Q: What is the target, and where does the binder sit on it?

A: The target is allophanate hydrolase from Vibrionales, possibly just one domain of it. An 87-residue minibinder starts with its two helices against target loops that mix prolines and valine with charged side chains. Every structure and binding effect here is predicted by computation rather than measured.

Q: The target sequence is: MLRFELPITAQSLALVGYTANLIRYQFQTSIMNVTPSYCSILVDYLPYRISESQIIAQLHELMLNTDEHQPSKLSPKTITLPTYYSHRVGPDISRYESIGITLETLIELHTSEVYSVSAIGFAPSFAFLSGLNEKLKLPRLETPRVYVQKGSVGIADRQTAVYPNHSPGGWNIIGNCPLELYRPDSAEICPFNIGDSVKFESIDESTFLSLGGVIKEADKQ

The starting binder is: MRYTLFFEARPENAERMRRLVRKYSDAFREFERQYPGVSIVYDPERSEIEVTTDSFEYIQFALIFIMEMLDIQGLPVELTFRARPNQ

Computed backbone of the complex, before any changes:
């Protein structure tokens, strides 16, 4: 049984889930279970199919090197994410309003920063962005949503991100980016590399729709 | 392929797990409605949440969903993931 310990952060929890998935996928006939907890993963493996040193080396590369913000050998680039900030796609804008931050101020604070890709999450193209203005710090929802729409722009604690596909999630949703960020059938599955810079650009509803954005109507389940 | 996740609390955390499951019972039913074919079952004798589905995508969603709840509540668990071929 192998234990890996990570710092306690929202990023570490997402990394734990991503790594547990990769372990299951890569070692499906060689392990009996994967036990993530807060910032640790316990792996029960079959020693006759994979050596302890091999699994430790591979898990170390997946977990600890990702936390170290592995430098890309590619030239860092800046990615601009057009984002529609509206109550129609950002149900948690009201949480900011309840603490005295207007939508206008939220947009100004969120778009004025240049973010850094600090990690790639459990799903391809889920990039954890560091550099969030401290005024926008907000803890996750007490109850995660069963469905977060593709393109949702979220805030959790001091991080921001875009959901590249639909999923459950507890991040505070403040807008939607209509760009296709997860392309499983293309050569460029993920546009983000660790170390890239990211900037958000506010767009209006007509621009959002023209870029392929979707506003969900009632009762879509 | 049939996928199963087990989230088991240690005996000293059995009451905390029971309260977590009670708190999130409606959210588990909502998850099952959103993702057809997913089953989320609590065994109070084992202090264990069991998730079963034939969808690899949906078992990943369940992992995200329940681990966020456990993290929010600060409740450590042992997680077991099983995949059983059905062909």
């Amino acid at each position: 049984m192998l234990r890996f310990e990570l710092p306690i952060t929202a990023q570490s929890l997402a990394l734990v889930g991503y790594t547990a998935n990769l372990i299951r996928y890569q070692f499906q006939t060689s392990i009996m279970n994967v036990t993530p907890s807060y910032c640790s993963i316990l792996v029960d493996y079959l020693p006759y199919r994979i050596s302890e040193s091999q699994i430790i080396a591979q898990l170390h590369e997946l977990m600890l090197n990702t936390d170290e913000h592995q430098p890309s050998k590619l030239s860092p680039k800046t990615i601009t994410l057009p984002t529609y900030y509206s109550h129609r796609v950002g149900p948690d804008i009201s949480r900011y309003e309840s603490i005295g931050i207007t939508l206008e101020t939220l947009i100004e604070l969120h778009t004025s920063e240049v973010y850094s890709v600090s990690a790639i999450g459990f799903a391809p193209s889920f990039a954890f962005l560091s550099g969030l203005n401290e005024k926008l710090k907000l803890p996750r929802l007490e109850t995660p949503r069963v469905y977060v729409q593709k393109g949702s722009v979220g805030i959790a604690d001091r991080q921001t991100a875009v959901y590249p596909n639909h999923s459950p999630g507890g991040w505070n949703i403040i807008g939607n980016c209509p760009l296709e960020l997860y392309r499983p059938d293309s050569a460029e599955i993920c546009p983000f590399n660790i170390g890239d810079s990211v900037k958000f650009e506010s767009i209006d509803e007509s621009t959002f729709l023209s870029l392929g954005g979707v506003i969900k109507e009632a009762d879509k389940q | 392929m049939r996928y199963t996740l087990f989230f088991e609390a240690r005996p000293e955390n059995a009451e905390r797990m029971r309260r977590l499951v009670r708190k999130y019972s409606d959210a588990f039913r909502e998850f099952e409605r959103q993702y057809p074919g997913v089953s989320i079952v609590y065994d109070p004798e084992r202090s264990e949440i069991e998730v079963t589905t034939d969808s690899f995508e949906y078992i990943q969603f369940a992992l995200i969903f329940i681990m966020e709840m456990l993290d929010i509540q600060g409740l450590p668990v042992e997680l077991t993931f099983r995949a059983r071929p059905n062909q």

What does the binder mutation Glu78Tyr do?

A: It comes out ahead in the prediction and becomes the baseline, the design on which further mutations are made. Position 78, on the binder's fourth strand, has no stable contact with the target as either residue. The pose shifts, and binder Glu68 loses its salt bridge to target Arg140, so the contacts do not explain the gain.

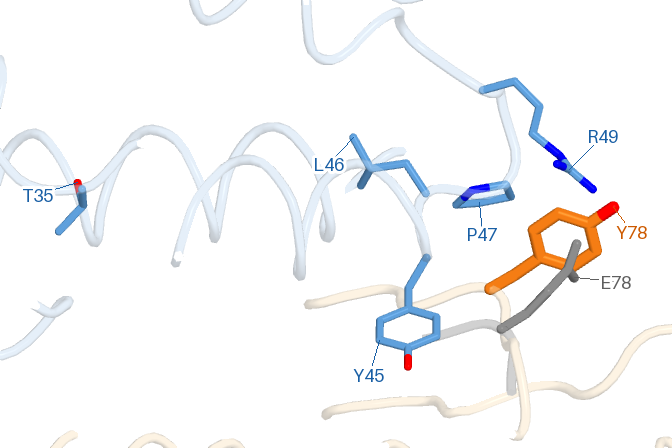
Glu78Tyr, with the old side chain gray, the new one orange, and target Thr35, Tyr45, Leu46, Pro47 and Arg49 blue. The close-ups each come from a single predicted structure, whose polar contacts are dashed; only those that persist from model to model count as bonds in the text.

Q: What about Glu48Met with Ile72Phe?

A: This mutant scores above the baseline, and both mutations are kept. Binder position 48, on the third strand, holds no steady contact before or after. On the second helix, Ile72 rests against target Glu142, whereas Phe72 also reaches Leu141 in a shifted pose. The larger ring plausibly covers more of this loop, though neither mutation is tested alone.

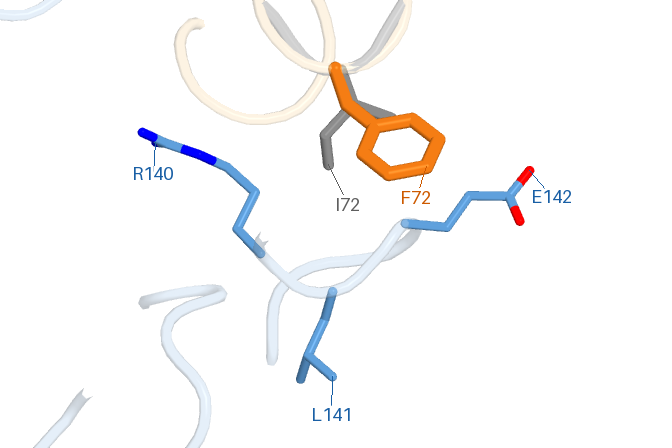
Ile72Phe beside target Arg140, Leu141 and Glu142, with the old binder laid onto the new pose.

Q: And Glu68Met with Asp71His?

A: The pair comes out far behind and is dropped. In the baseline, both acids on the binder's second helix form salt bridges with target Arg140, and Glu68 hydrogen-bonds to the backbone of target Gly170. Met68 keeps only the packing against target Pro144 and Gly169, while His71 meets Phe27. The pose moves, bringing binder Phe81 against target Leu15, but the new packing probably cannot repay the lost polar bonds.

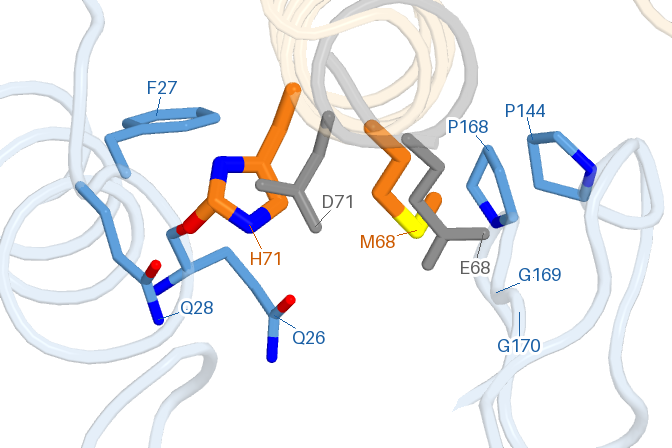
Glu68Met and Asp71His among target Phe27, Pro144, Gly169 and Gly170.

Q: How do Met1Trp and Arg82Ser fare together?

A: They score below the baseline, which stands. Neither the binder's first residue nor position 82 on its fourth strand engages the target consistently, before or after. The pose changes, but no contact accounts for the loss.

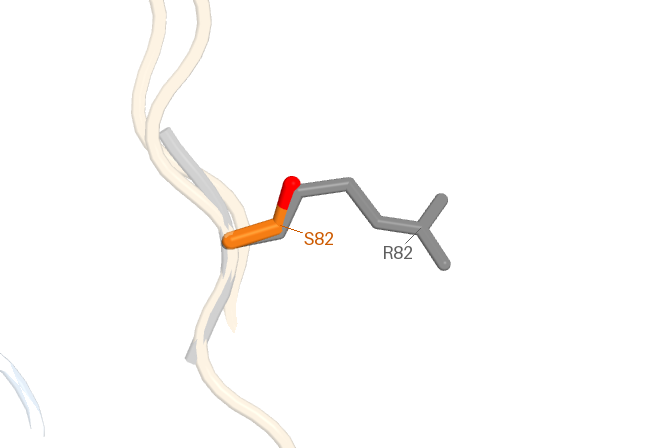
Arg82Ser, with the old binder laid onto the new pose and no target residue near enough to draw.

Q: What happens with Lys23Arg and Phe72His?

A: The prediction puts this mutant behind, so neither is kept. On the binder's first helix, Arg23 preserves lysine's salt bridge to target Glu142. His72 also still touches Glu142, but loses target Leu141. A smaller, more polar ring may suit that leucine less well, although the arginine could contribute too.

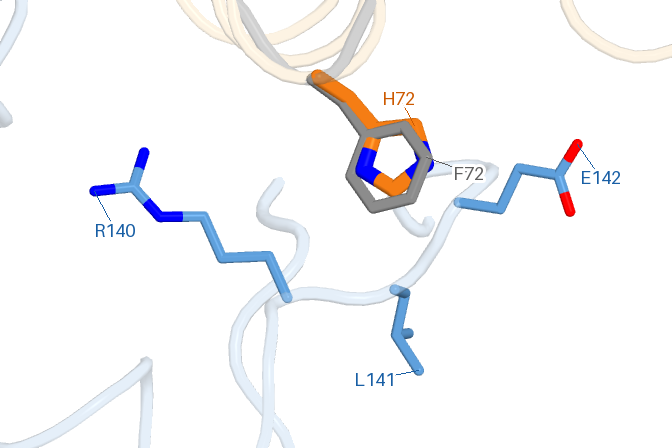
Phe72His near target Arg140, Leu141 and Glu142, with the old binder laid onto the new pose.

Q: And Phe61His with Arg82Val?

A: This pair scores below the baseline and is set aside. Phe61, on the binder's second helix, lies across target His166, Ser167 and Pro168, and histidine gives up the His166 contact. Binder position 82 has no lasting partner either way, making reduced packing at 61 the likelier cause, though not a proven one.

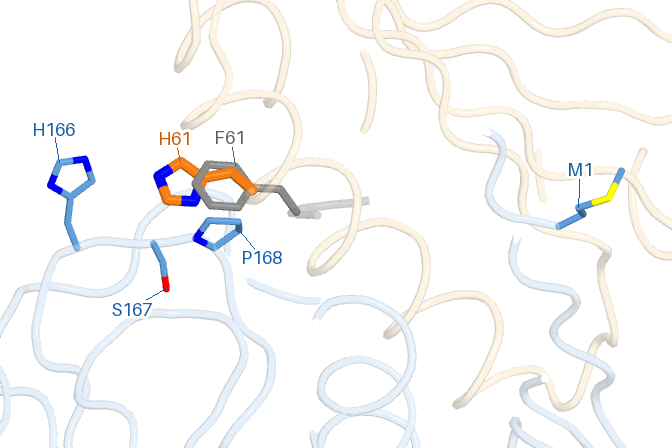
Phe61His with target Met1, His166, Ser167 and Pro168.

Q: What does Tyr78Arg do?

A: It comes out about level, and Tyr78 stays. The pose shifts, but neither side chain settles against the target. The earlier gain at this binder position may therefore owe more to removing glutamate than to adding a ring.

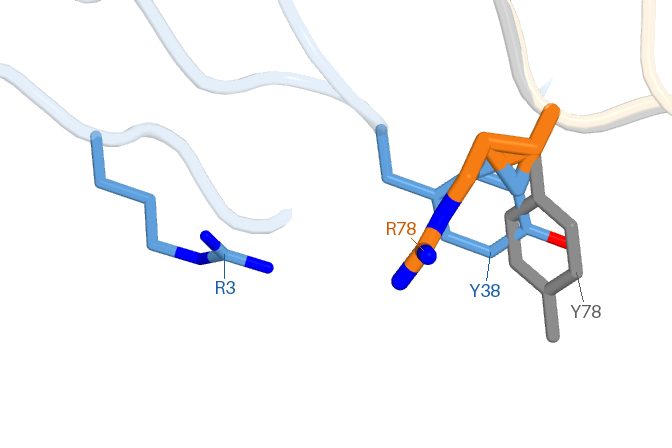
Tyr78Arg near target Arg3 and Tyr38, with the old binder laid onto the new pose.

Q: How about Phe61Ile?

A: It scores far below the baseline and is discarded. Binder Phe61 spans target His166 through Pro168, but the mutant cannot be placed reliably, so its contacts are unknown. Since isoleucine is also hydrophobic, the reach and flat face of phenylalanine seem to matter.

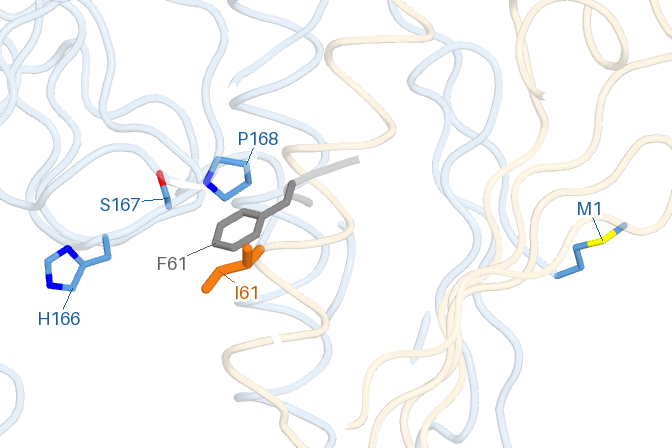
Phe61Ile with target Met1, His166, Ser167 and Pro168.

Q: What about Glu68Tyr with Phe81Ile?

A: This mutant comes out ahead and becomes the baseline. Binder Tyr68 gives up the salt bridge to target Arg140 but packs against that residue, along with Phe27, Leu141, Pro144 and Gly170. It keeps a hydrogen bond to the Gly170 backbone and adds one to that of Leu141.

On the binder's fourth strand, Phe81 only grazes target Thr35. In the shifted pose, Ile81 forms backbone hydrogen bonds with target Arg3 and Glu5, as neighbouring strands in a sheet do, and nestles against Phe4, Leu15 and Thr19. Binder Tyr3 and Phe56 also gain target Gln11, and binder Gln60 gains target Tyr18, while binder Phe31 leaves target Pro168. The broader interface probably explains the gain, but the credit belongs to the pair.

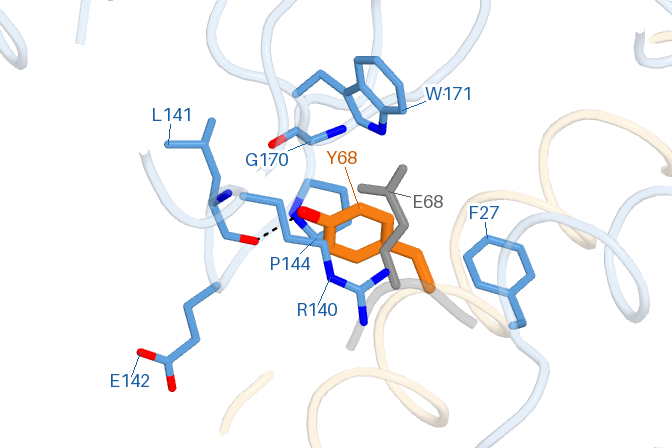
Glu68Tyr among target Phe27, Arg140, Leu141, Pro144 and Gly170.

Q: And Phe61Val with Phe65Ile?

A: They fall far behind in the prediction, so both phenylalanines remain. Val61 loses target His166 and Ser167, retaining only Pro168. Ile65, a turn along the same binder helix, keeps target Val146 and Pro168 but loses Pro144. Aromatic rings stack well on prolines, and these shorter, branched side chains probably cover the loops poorly.

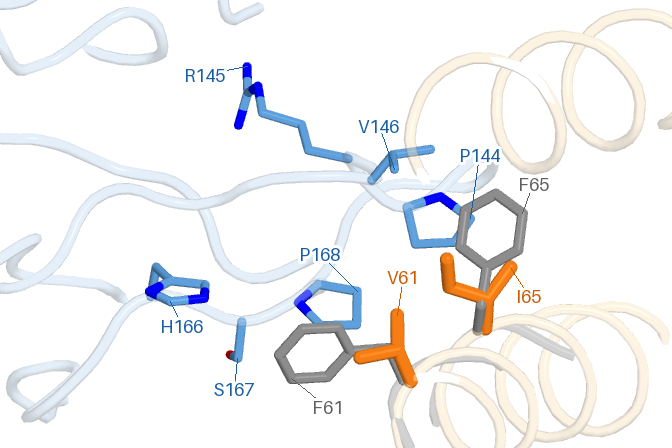
Phe61Val and Phe65Ile against target Pro144, Val146, His166, Ser167 and Pro168.

Q: What comes of Leu63Gly with Ile64Phe?

A: The mutant scores below the baseline and is not kept. Binder Leu63 sits against Tyr18, Thr19 and Leu22 on a target helix, whereas glycine merely brushes Leu22. Binder Phe64 keeps target Leu22 and Pro168 and trades Tyr18 for Phe122 and Gly169. Binder Tyr3 and Phe56 gain packing, but Asp71 loses a hydrogen bond to target Ser30. Glycine may leave a gap and loosen the binder's helix, though its effect cannot be separated from that of Phe64.

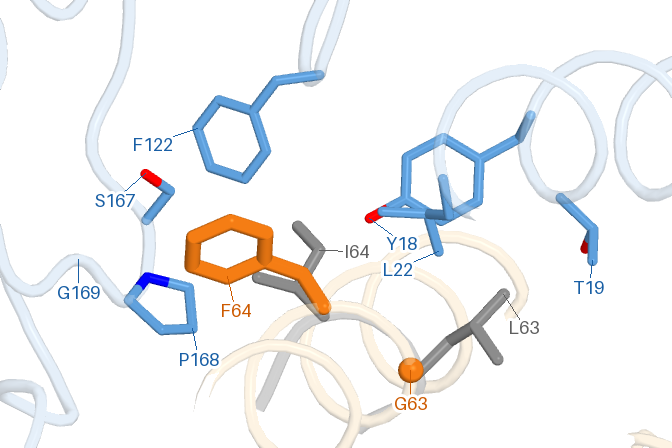
Leu63Gly and Ile64Phe with target Tyr18, Thr19, Leu22, Phe122, Pro168 and Gly169.

Q: How does Phe65Tyr fare?

A: It roughly ties with the baseline, which keeps Phe65. Tyrosine preserves the packing on target Pro144, Val146 and Pro168 and adds Arg145. Meanwhile, binder Gln34 parts from target Tyr147, and binder Gln60 loses its hydrogen bond to target Tyr18. Either ring appears to serve here.

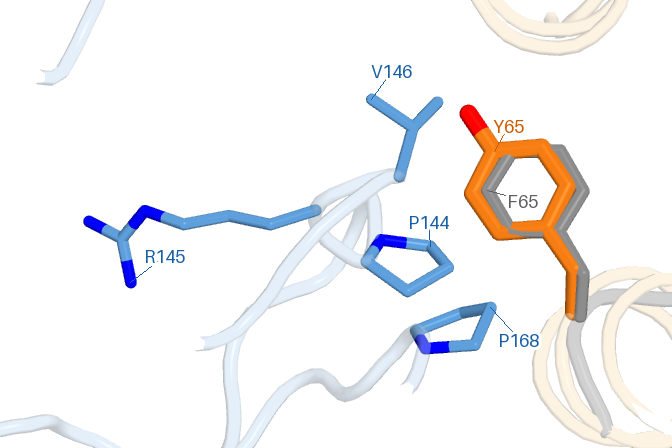
Phe65Tyr beside target Pro144, Arg145, Val146 and Pro168.

Q: And Tyr68Met?

A: It comes out behind, so Tyr68 stays. Methionine touches target Phe27, Pro144, Gly169 and Gly170, but loses the packing on Arg140 and Leu141 and the hydrogen bonds to the target backbone. Neighbouring contacts also rearrange. Together with the earlier Glu68Met mutant, this suggests that the pocket favors a side chain able to hydrogen-bond as well as fill space.

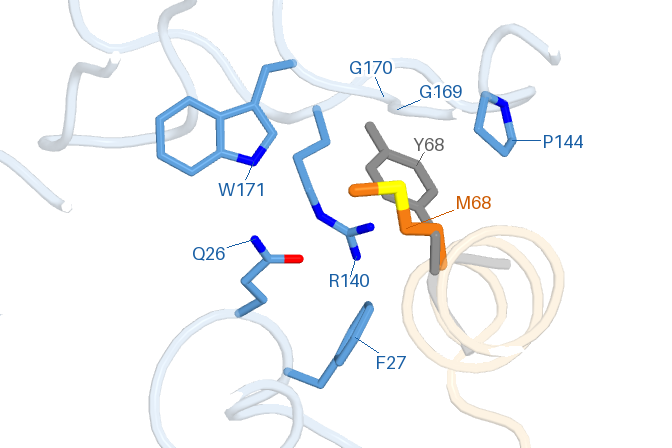
Tyr68Met among target Phe27, Arg140, Pro144, Gly169 and Gly170.

Q: What about Lys23Gln with Leu63Met?

A: The prediction is about even, and the baseline stands. Binder Gln23 replaces the salt bridge to target Glu142 with a hydrogen bond, and Met63 covers target Tyr18, Thr19 and Leu22 as leucine does. Both seem to preserve the original roles, although opposing effects could cancel.

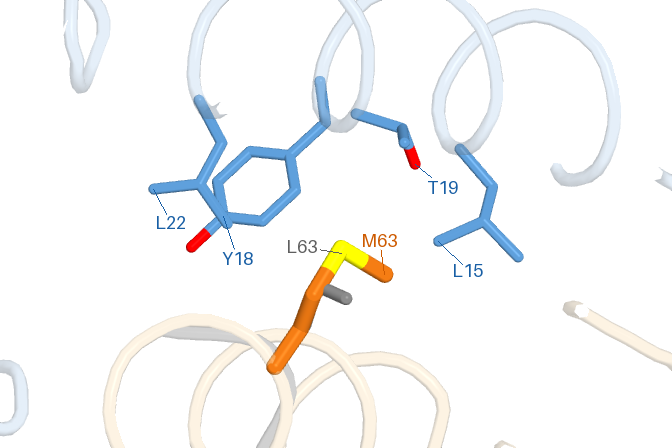
Leu63Met against target Leu15, Tyr18, Thr19 and Leu22.

Q: What does Glu30His do?

A: It scores about the same as the baseline and is not adopted. Either residue on the binder's first helix leans on target Val146, a contact that needs no charge. Binder Gln34 and Met67 lose touch with target Tyr147 and Leu22, respectively, at no evident cost.

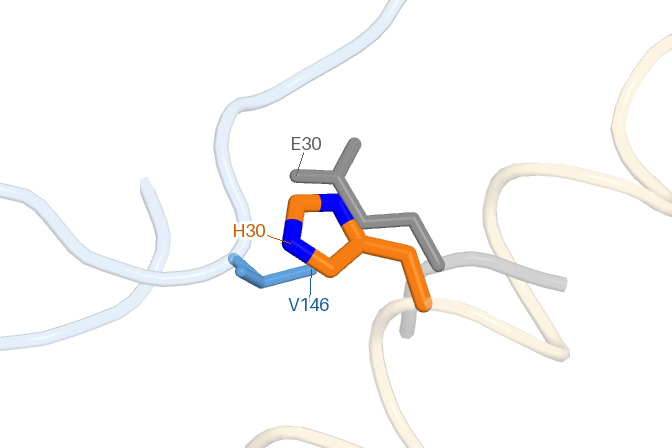
Glu30His beside target Val146.

Q: Which design is best overall?

A: The one carrying Glu48Met, Glu68Tyr, Ile72Phe, Glu78Tyr and Phe81Ile. It scores far above the starting binder, and its interface is predicted with confidence.

Its sequence is: MRYTLFFEARPENAERMRRLVRKYSDAFREFERQYPGVSIVYDPERSMIEVTTDSFEYIQFALIFIMYMLDFQGLPVYLTIRARPNQ

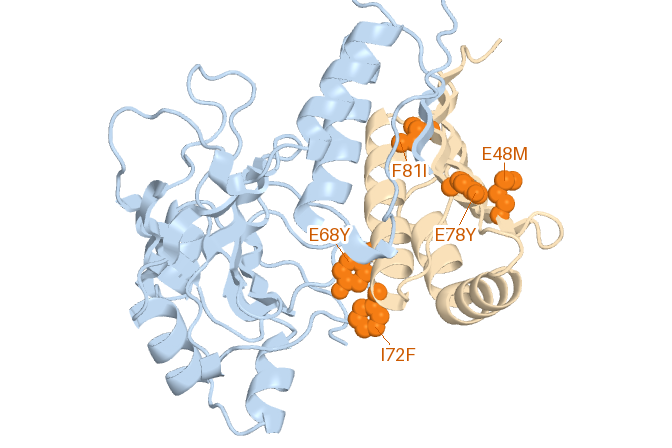
The whole final complex, with the target pale blue, the binder pale orange and the side chains that differ from the start as orange spheres.

Q: What does this target want from a binder?

A: The predictions favor an aromatic face on the binder's second helix: phenylalanine at 61 across target His166 to Pro168, phenylalanine or tyrosine at 65 against the prolines, and tyrosine at 68 to combine packing with hydrogen bonds to the target backbone. Paired mutations give less direct support to phenylalanine at 72, aspartate at 71 facing target Arg140, and leucine or methionine at 63 against the target helix.

They also favor a pose that pairs the binder's fourth strand with target Met1 to Glu5, with binder Ile81 tucked against hydrophobic residues. Binder positions 23 and 30 appear to tolerate other polar side chains. The changes to avoid, as predicted, are short, branched residues in place of the rings, especially at 61, methionine at 68 and, less certainly, glycine at 63 or histidine at 61, 71 or 72.